# Fitting an antibody to a DUF370 protein

The target is a DUF370 domain-containing protein from Thermotogota. Its binding site spans loops, strands and helices, mixing charged side chains with hydrophobic ones.

Target sequence: MDRVVNVGFESFVVKDRILAVLPVESSAVRRLKQLGMETGKIVNLTFGKRTKAILITNSGHVIFSFLPPKRIIEKLFRN

Starting antibody Fv: VH: QVQLVQSGAEVKKPGASVKVSCKASGYTFTDYAIHWVRQAPGQGLEWMGYIDPDNGATKYNEKFRGKATMTSDTSASTAYMELSSLRSDDTAVYYCARGDEGELYLQYWGQGTTVTVSS VL: DIVMTQSPSTLSASVGDRVTITCKASQDIYKFLAWYQQKPGKAPKLLISDATYLQSGVPSRFSGSGSGTEFTLTISSLQPDDFATYFCQQHFRTPPTFGQGTKLEIK

Structure prediction before any mutation:
């Protein structure tokens, strides 16, 4: 029932597919971005805003978000 | 202590324009969209659109495209809505409101600005 | 646009009563429904988001339920401060749309 979380106005991610949430300043982000580009698995959900977090899915997709990591964690664990 | 303070009531004649201001305080202005909602006398609420102060992007309810123009001034932490070619059925209270981060529900509301259009 | 229909339009009740207000959406909006309270001459106040999530500072006698197309706002024991007009609003897609309102009056 409550299997999605809103990460940008009308954009949703599936909760149980999220493996990790990283701040954009994380040292791993450069490498993860490179891997996503090489595999064609980048999903940009920033809508032109500055990236604040990276979500990693269990399918290997790299999702860019304008929401801060703590906001995403709040949404994932609400209710 | 998030606060949205709107400009005062306006009385206008048909055909005129009005620009309503919404000054924000108590938070980082560019982190949240400012929405505009109208309420005609004795009526319900109608969403008019939002502006994202971070990049100036707007989204309008198609009903108000061409009628309303939304802008913001980040240095003044102020959003504006201009209504053009006013008609008597534009008489309403106009609210600005701050949406939750990335959401379409509205956490904080200005006090409202009454715009009266009469000949 | 997603049409939101509230019932009843007017509800008369006494202090201490349990009241329920219903909101129906014209299509599936999952859990993405908000409830607002508005008193005469005042801006609306957000009570609930995501159908059930009570906003900070809102009394616990307010609760929301539902998903999909049918939603309810419940006030478990009505207080004098609760006489107001209540609006539901879908926040699933633009334009976010409001119900027509339910006026809660003293019986």
């Amino acid at each position: 029932m409550d299997r999605v979380v809103n990460v940008g106005f009308e954009s949703f991610v599936v909760k149980d597919r999220i493996l990790a949430v990283l701040p954009v300043e994380s040292s791993a982000v450069r490498r993860l971005k490179q891997l996503g580009m090489e595999t064609g698995k980048i999903v940009n959900l920033t809508f032109g805003k500055r990236t604040k977090a990276i979500l990693i899915t269990n399918s290997g997709h790299v999702i860019f978000s304008f929401l801060p990591p703590k906001r995403i964690i709040e949404k994932l664990f609400r209710n | 202590q998030v606060q949205l303070v709107q400009s005062g009531a306006e009385v206008k004649k048909p055909g005129a324009s009005v620009k309503v201001s919404c000054k924000a305080s108590g938070y980082t202005f560019t982190d949240y969209a400012i929405h505009w909602v109208r309420q005609a006398p004795g009526q319900g609420l109608e969403w008019m659109g939002y502006i994202d102060p971070d990049n100036g992007a707007t989204k309008y309810n198609e009903k108000f495209r061409g009628k309303a123009t939304m802008t913001s001034d980040t240095s003044a932490s102020t959003a504006y809505m201009e209504l053009s070619s006013l008609r008597s059925d534009d008489t309403a209270v106009y609210y600005c409101a701050r949406g939750d981060e990335g959401e379409l529900y509205l956490q904080y509301w200005g006090q409202g600005t009454t715009v009266t259009v009469s000949s | 646009d997603i049409v939101m229909t509230q019932s009843p339009s007017t509800l008369s009740a006494s202090v201490g009563d349990r009241v329920t207000i219903t909101c129906k959406a014209s299509q599936d909006i999952y859990k993405f429904l908000a409830w607002y309270q508005q008193k005469p001459g005042k801006a609306p106040k957000l009570l609930i988001s995501d159908a059930t999530y009570l906003q900070s500072g809102v009394p616990s006698r307010f609760s929301g339920s539902g998903s999909g197309t049918e939603f309810t706002l419940t006030i478990s024991s009505l207080q004098p401060d609760d006489f107001a007009t209540y609006f539901c609003q879908q926040h699933f897609r633009t334009p976010p749309t409001f119900g027509q309102g339910t006026k809660l009056e003293i019986k």

None of these antibodies has been made or assayed, so every structure and outcome is a prediction. Numbering runs sequentially along each chain. Each variant is compared with the parent, the best design so far.

## Heavy-chain E101Y

Problem: Heavy-chain Glu101, in CDR-H3, forms a salt bridge with target Lys52 and touches target Leu67. What does tyrosine do here?

Solution: The variant ranks about the same, so the parent stays. The ring lies against target Leu67, Pro68 and Arg71, perhaps just offsetting the lost bridge.

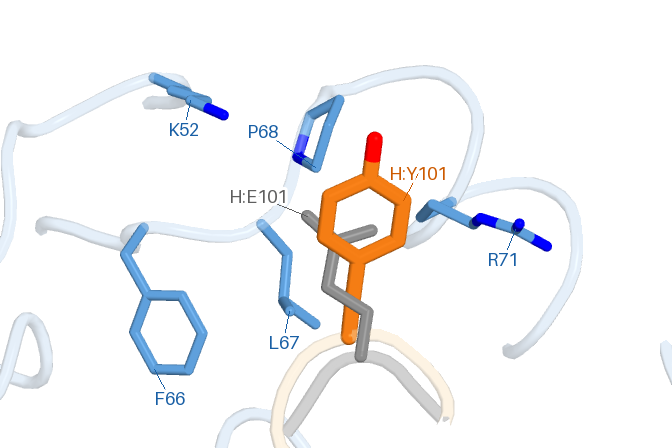
Heavy-chain E101Y, old side chain gray and new orange, with target Lys52, Leu67, Pro68 and Arg71 in blue. Each close-up shows one of several predicted models, with close polar atoms joined by dashes; only those that persist from model to model count as bonds in the text.

## Heavy-chain D54E

Problem: In CDR-H2, heavy-chain Asp54 pairs with target Lys49. Does a longer acid matter?

Solution: Computed binding goes up, and this variant becomes the parent. Glutamate rests against target Lys49, forms salt bridges with it and target Arg50, and hydrogen-bonds to the latter's backbone. The extra reach probably helps. Heavy-chain Asn55 and Leu104 also gain contacts, with target Gly48 and Phe9 respectively.

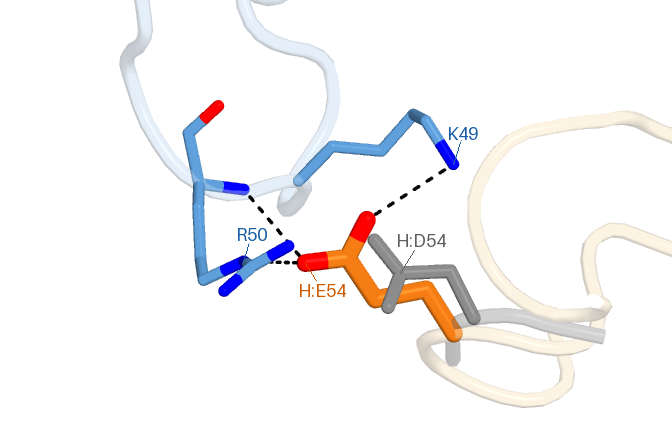
Heavy-chain D54E with target Lys49 and Arg50.

## Heavy-chain G102F

Problem: Heavy-chain Gly102, in CDR-H3, shares a backbone-to-backbone hydrogen bond with target Phe9. What happens with phenylalanine?

Solution: It ranks worse. The ring meets target Phe9, Lys49 and Phe66, but the backbone bond disappears, as does heavy-chain Glu54's bond to the target Arg50 backbone. The bulk may displace the loops.

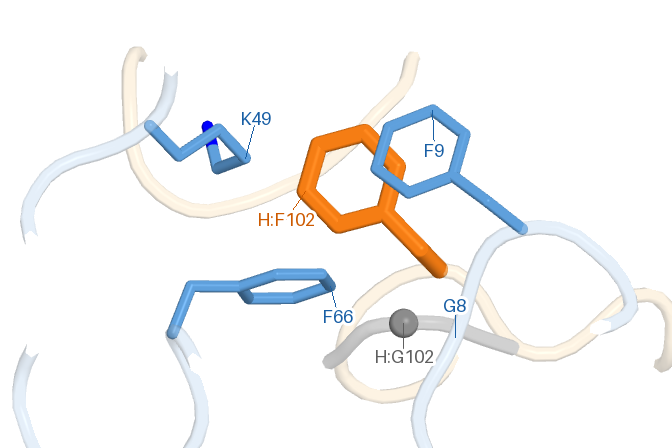
Heavy-chain G102F with target Phe9, Lys49 and Phe66.

## Heavy-chain D100F

Problem: Heavy-chain Asp100, in CDR-H3, forms a salt bridge with target Arg71. How does an aromatic ring compare?

Solution: Computed binding goes down. Phenylalanine leans on the arginine, and heavy-chain Glu103 loses its packing against target Asn6. The ring apparently cannot replace the charge pair.

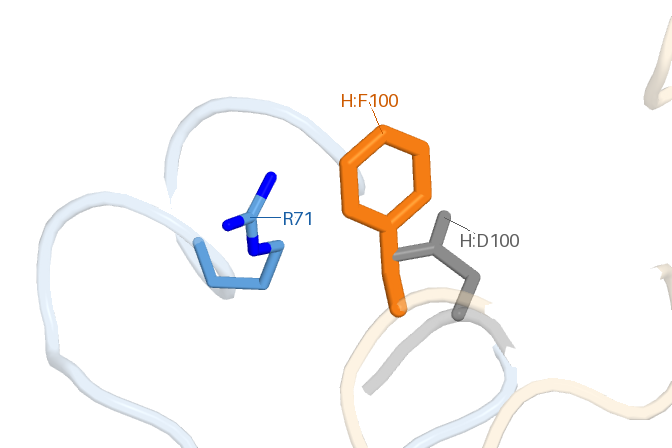
Heavy-chain D100F with target Arg71.

## Heavy-chain L104I

Problem: Further along CDR-H3, heavy-chain Leu104 touches target Phe9. What if its branch point moves?

Solution: The ranking is essentially unchanged, and leucine stays. Isoleucine touches the same ring, suggesting that either shape serves.

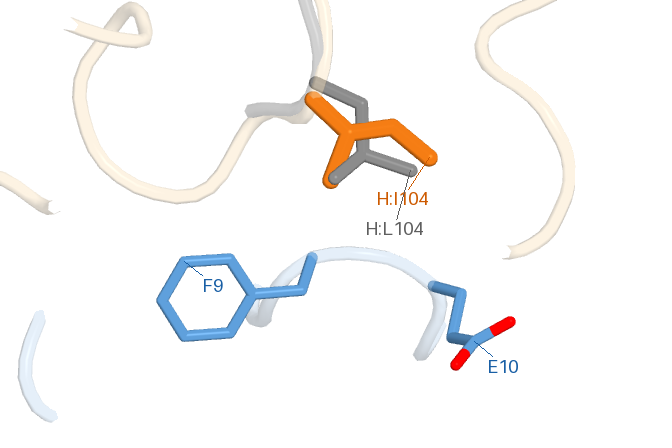
Heavy-chain L104I with target Phe9 and Glu10.

## Heavy-chain D100I

Problem: Suppose heavy-chain Asp100, the partner of target Arg71, becomes isoleucine. What follows?

Solution: The variant ranks far worse. No reliable bound structure emerges, so its contacts cannot be read. As with phenylalanine, losing the charge is a plausible cause.

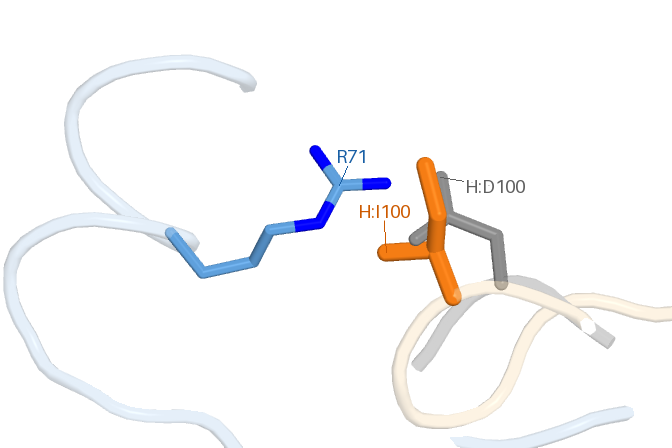
Heavy-chain D100I with target Arg71.

## Heavy-chain G99D

Problem: Heavy-chain Gly99, in CDR-H3, has no consistent contact with the target. Does aspartate change anything?

Solution: This swap ranks better and is carried forward. Aspartate only grazes target Phe9. Heavy-chain Glu101 gains a salt bridge to target Arg71, while some packing against target Phe9 and Pro68 is lost. The contacts do not clearly explain the gain; loop shape or attraction to the site's positive charges may contribute.

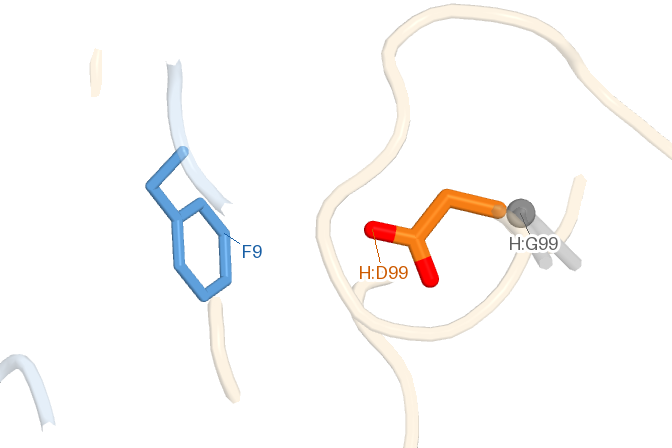
Heavy-chain G99D with target Phe9.

## Heavy-chain E103H

Problem: Heavy-chain Glu103, in CDR-H3, hydrogen-bonds to target Asn6 and forms a salt bridge with target Lys75. How does histidine fare?

Solution: Computed binding goes down. Histidine touches target Asn6, Leu67 and Lys75, hydrogen-bonding to the asparagine's backbone and to the lysine. These contacts seem to be worth less than the salt bridge.

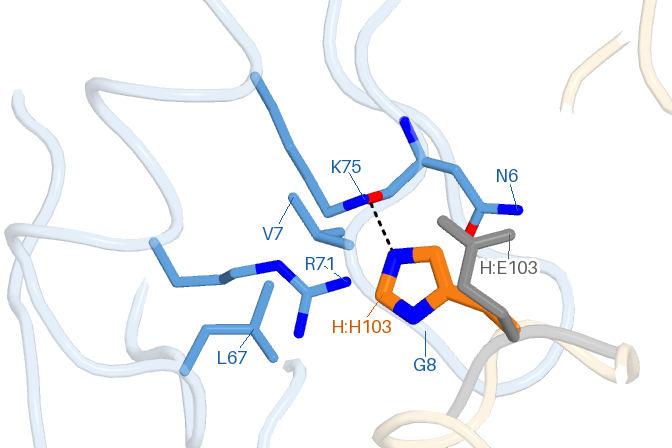
Heavy-chain E103H with target Asn6, Leu67 and Lys75.

## Heavy-chain E103D

Problem: What if heavy-chain Glu103 instead keeps its charge and faces target Asn6 and Lys75 with a shorter side chain?

Solution: Aspartate ranks worse. It retains both partners and even adds a salt bridge to target Arg71, so the contacts leave the drop unexplained. Glutamate's length may allow better geometry.

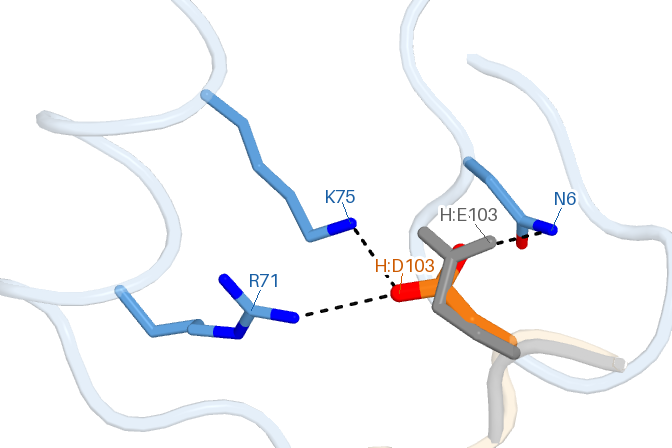
Heavy-chain E103D with target Asn6, Arg71 and Lys75.

## Heavy-chain D52N

Problem: Heavy-chain Asp52, in CDR-H2, sits against target Lys49 in a salt bridge. What does the matching amide do?

Solution: It sends computed binding down. Asparagine still touches the lysine and hydrogen-bonds to it. With the shape so similar, the missing charge is the likely cause.

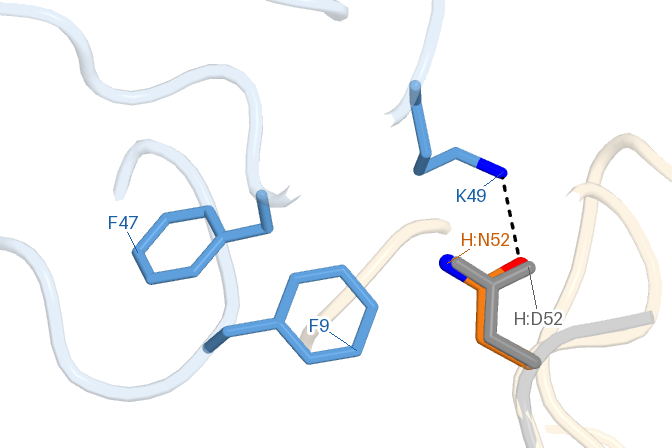
Heavy-chain D52N with target Phe9, Phe47 and Lys49.

## Heavy-chain E101Y alongside D54E and G99D

Problem: In the current parent, heavy-chain Glu101 touches target Leu67 and pairs with target Arg71. How does tyrosine compare in this setting?

Solution: The variant ranks better and becomes the parent. The ring covers target Phe66, Leu67, Pro68 and Arg71. The swap was neutral earlier, but now it reaches target Phe66 and gives up no bridge to target Lys52, which may explain the difference.

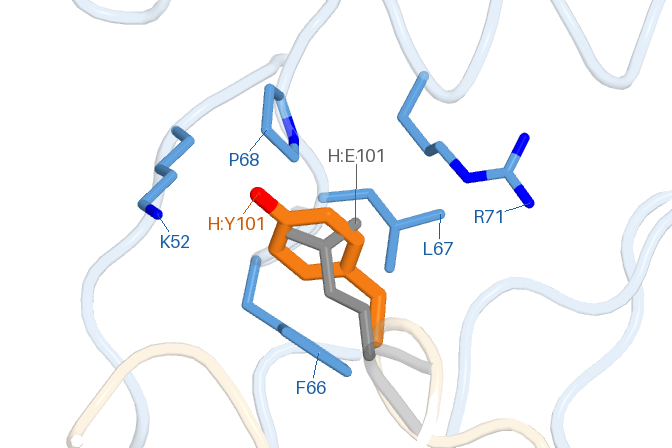
Heavy-chain E101Y with target Phe66, Leu67, Pro68 and Arg71.

## Heavy-chain Y101Q

Problem: Heavy-chain Tyr101 lies across target Phe66, Leu67, Pro68 and Arg71. What comes of a flexible, polar glutamine?

Solution: Computed binding goes down sharply. Of those partners only the leucine remains, and heavy-chain Glu103 loses its hydrogen bond to target Asn6. Glutamine probably suffers from having neither tyrosine's broad face nor glutamate's charge.

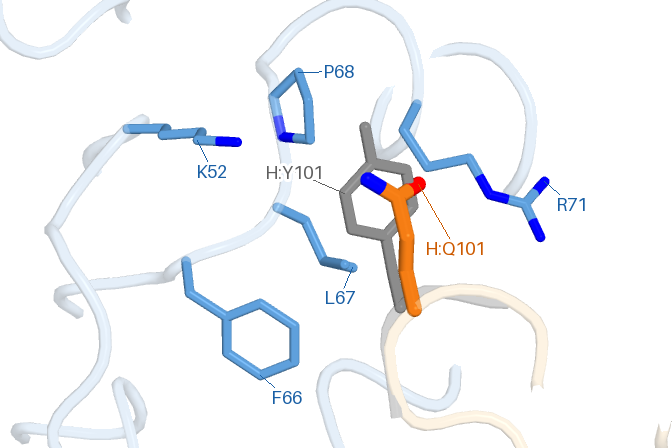
Heavy-chain Y101Q with target Phe66, Leu67, Pro68 and Arg71.

## Heavy-chain D52S

Problem: Heavy-chain Asp52 both touches target Lys49 and pairs with its charge. Where does serine rank?

Solution: It ranks far worse than the parent. Serine makes only a hydrogen bond to the lysine. Losing packing as well as charge may be why the drop is larger than with asparagine.

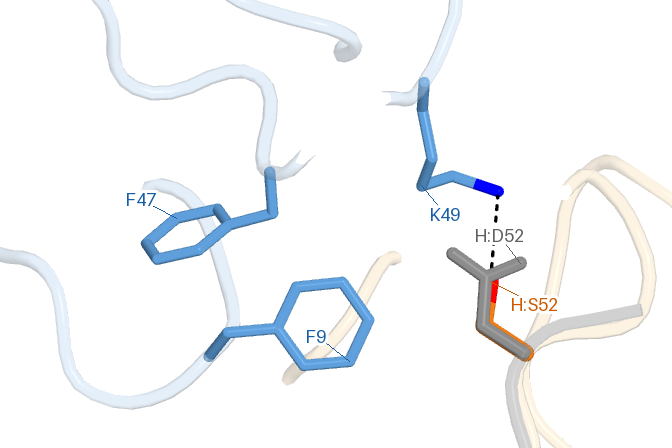
Heavy-chain D52S with target Phe9, Phe47 and Lys49.

## Heavy-chain G102L

Problem: Heavy-chain Gly102 meets target Phe9 backbone to backbone. What is the effect of leucine?

Solution: Computed binding goes far down. The backbone bond survives, and leucine touches target Phe9, Lys49 and Phe66. However, heavy-chain Tyr50 loses target Phe9, and heavy-chain Asn55 loses its bond to target Gly48. Both large replacements seem to crowd out neighbouring contacts.

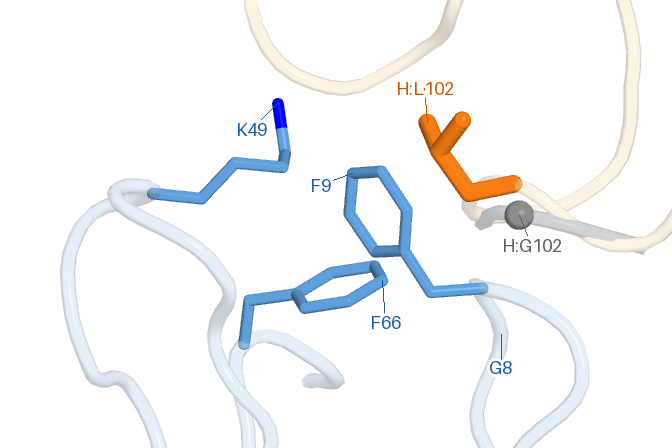
Heavy-chain G102L with target Phe9, Lys49 and Phe66.

## Heavy-chain E54W

Problem: Heavy-chain Glu54 pairs with target Lys49 and hydrogen-bonds to the backbone of target Arg50. How does tryptophan do?

Solution: This variant ranks far worse. Tryptophan rests on target Gly48 and Lys49 and bonds to the glycine's backbone, while heavy-chain Asn55 loses its own bond there. Glutamate's salt bridge and backbone bond are gone, suggesting that this position favors an acid with reach.

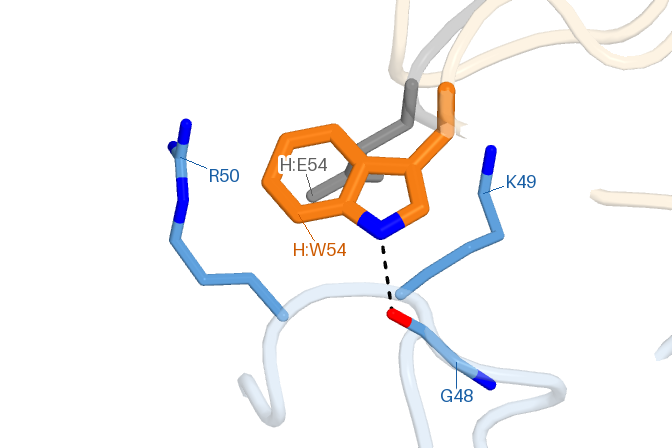
Heavy-chain E54W with target Gly48, Lys49 and Arg50.

## Heavy-chain D54E, G99D and E101Y together

The best design carries these three swaps. It ranks far better than the start, and its interface is predicted with confidence.

Final sequence: VH: QVQLVQSGAEVKKPGASVKVSCKASGYTFTDYAIHWVRQAPGQGLEWMGYIDPENGATKYNEKFRGKATMTSDTSASTAYMELSSLRSDDTAVYYCARDDYGELYLQYWGQGTTVTVSS VL: DIVMTQSPSTLSASVGDRVTITCKASQDIYKFLAWYQQKPGKAPKLLISDATYLQSGVPSRFSGSGSGTEFTLTISSLQPDDFATYFCQQHFRTPPTFGQGTKLEIK

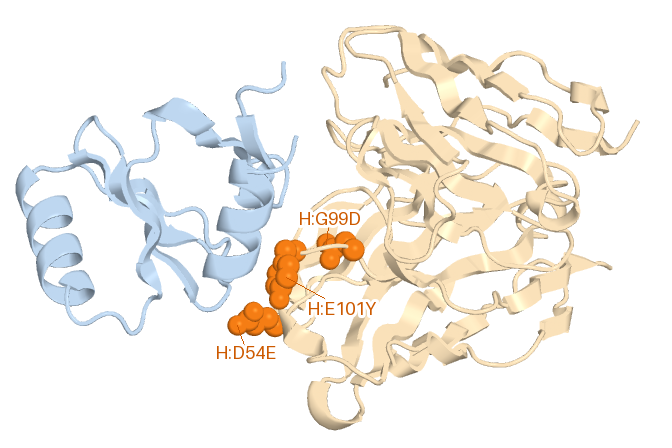
The final complex, target pale blue and binder pale orange, with heavy-chain D54E, G99D and E101Y as orange spheres.

What does this target want from a binder? The predictions favor acids facing its basic residues: heavy-chain Asp52 and Glu54 at target Lys49, heavy-chain Asp100 at target Arg71, and heavy-chain Glu103 at target Lys75. Length counts too, with glutamate preferred over aspartate at heavy-chain positions 54 and 103. Heavy-chain Asp99 is favored despite little direct contact.

With those acids in place, the predictions favor tyrosine at heavy-chain position 101, over the patch around target Leu67. Next to it, heavy-chain Gly102 bonds to the target Phe9 backbone without adding bulk.

Other modelled contacts go untested by swaps. Heavy-chain Asp31 pairs with target Lys52, light-chain Phe32 and Phe92 meet target Phe12, light-chain Thr94 bonds to target Glu10, and light-chain Asp50 pairs with target Arg78.

The predictions argue against removing the charge at heavy-chain positions 52, 54, 100 or 103, against glutamine at 101, and against bulk at 102, even when the new side chain makes additional contacts.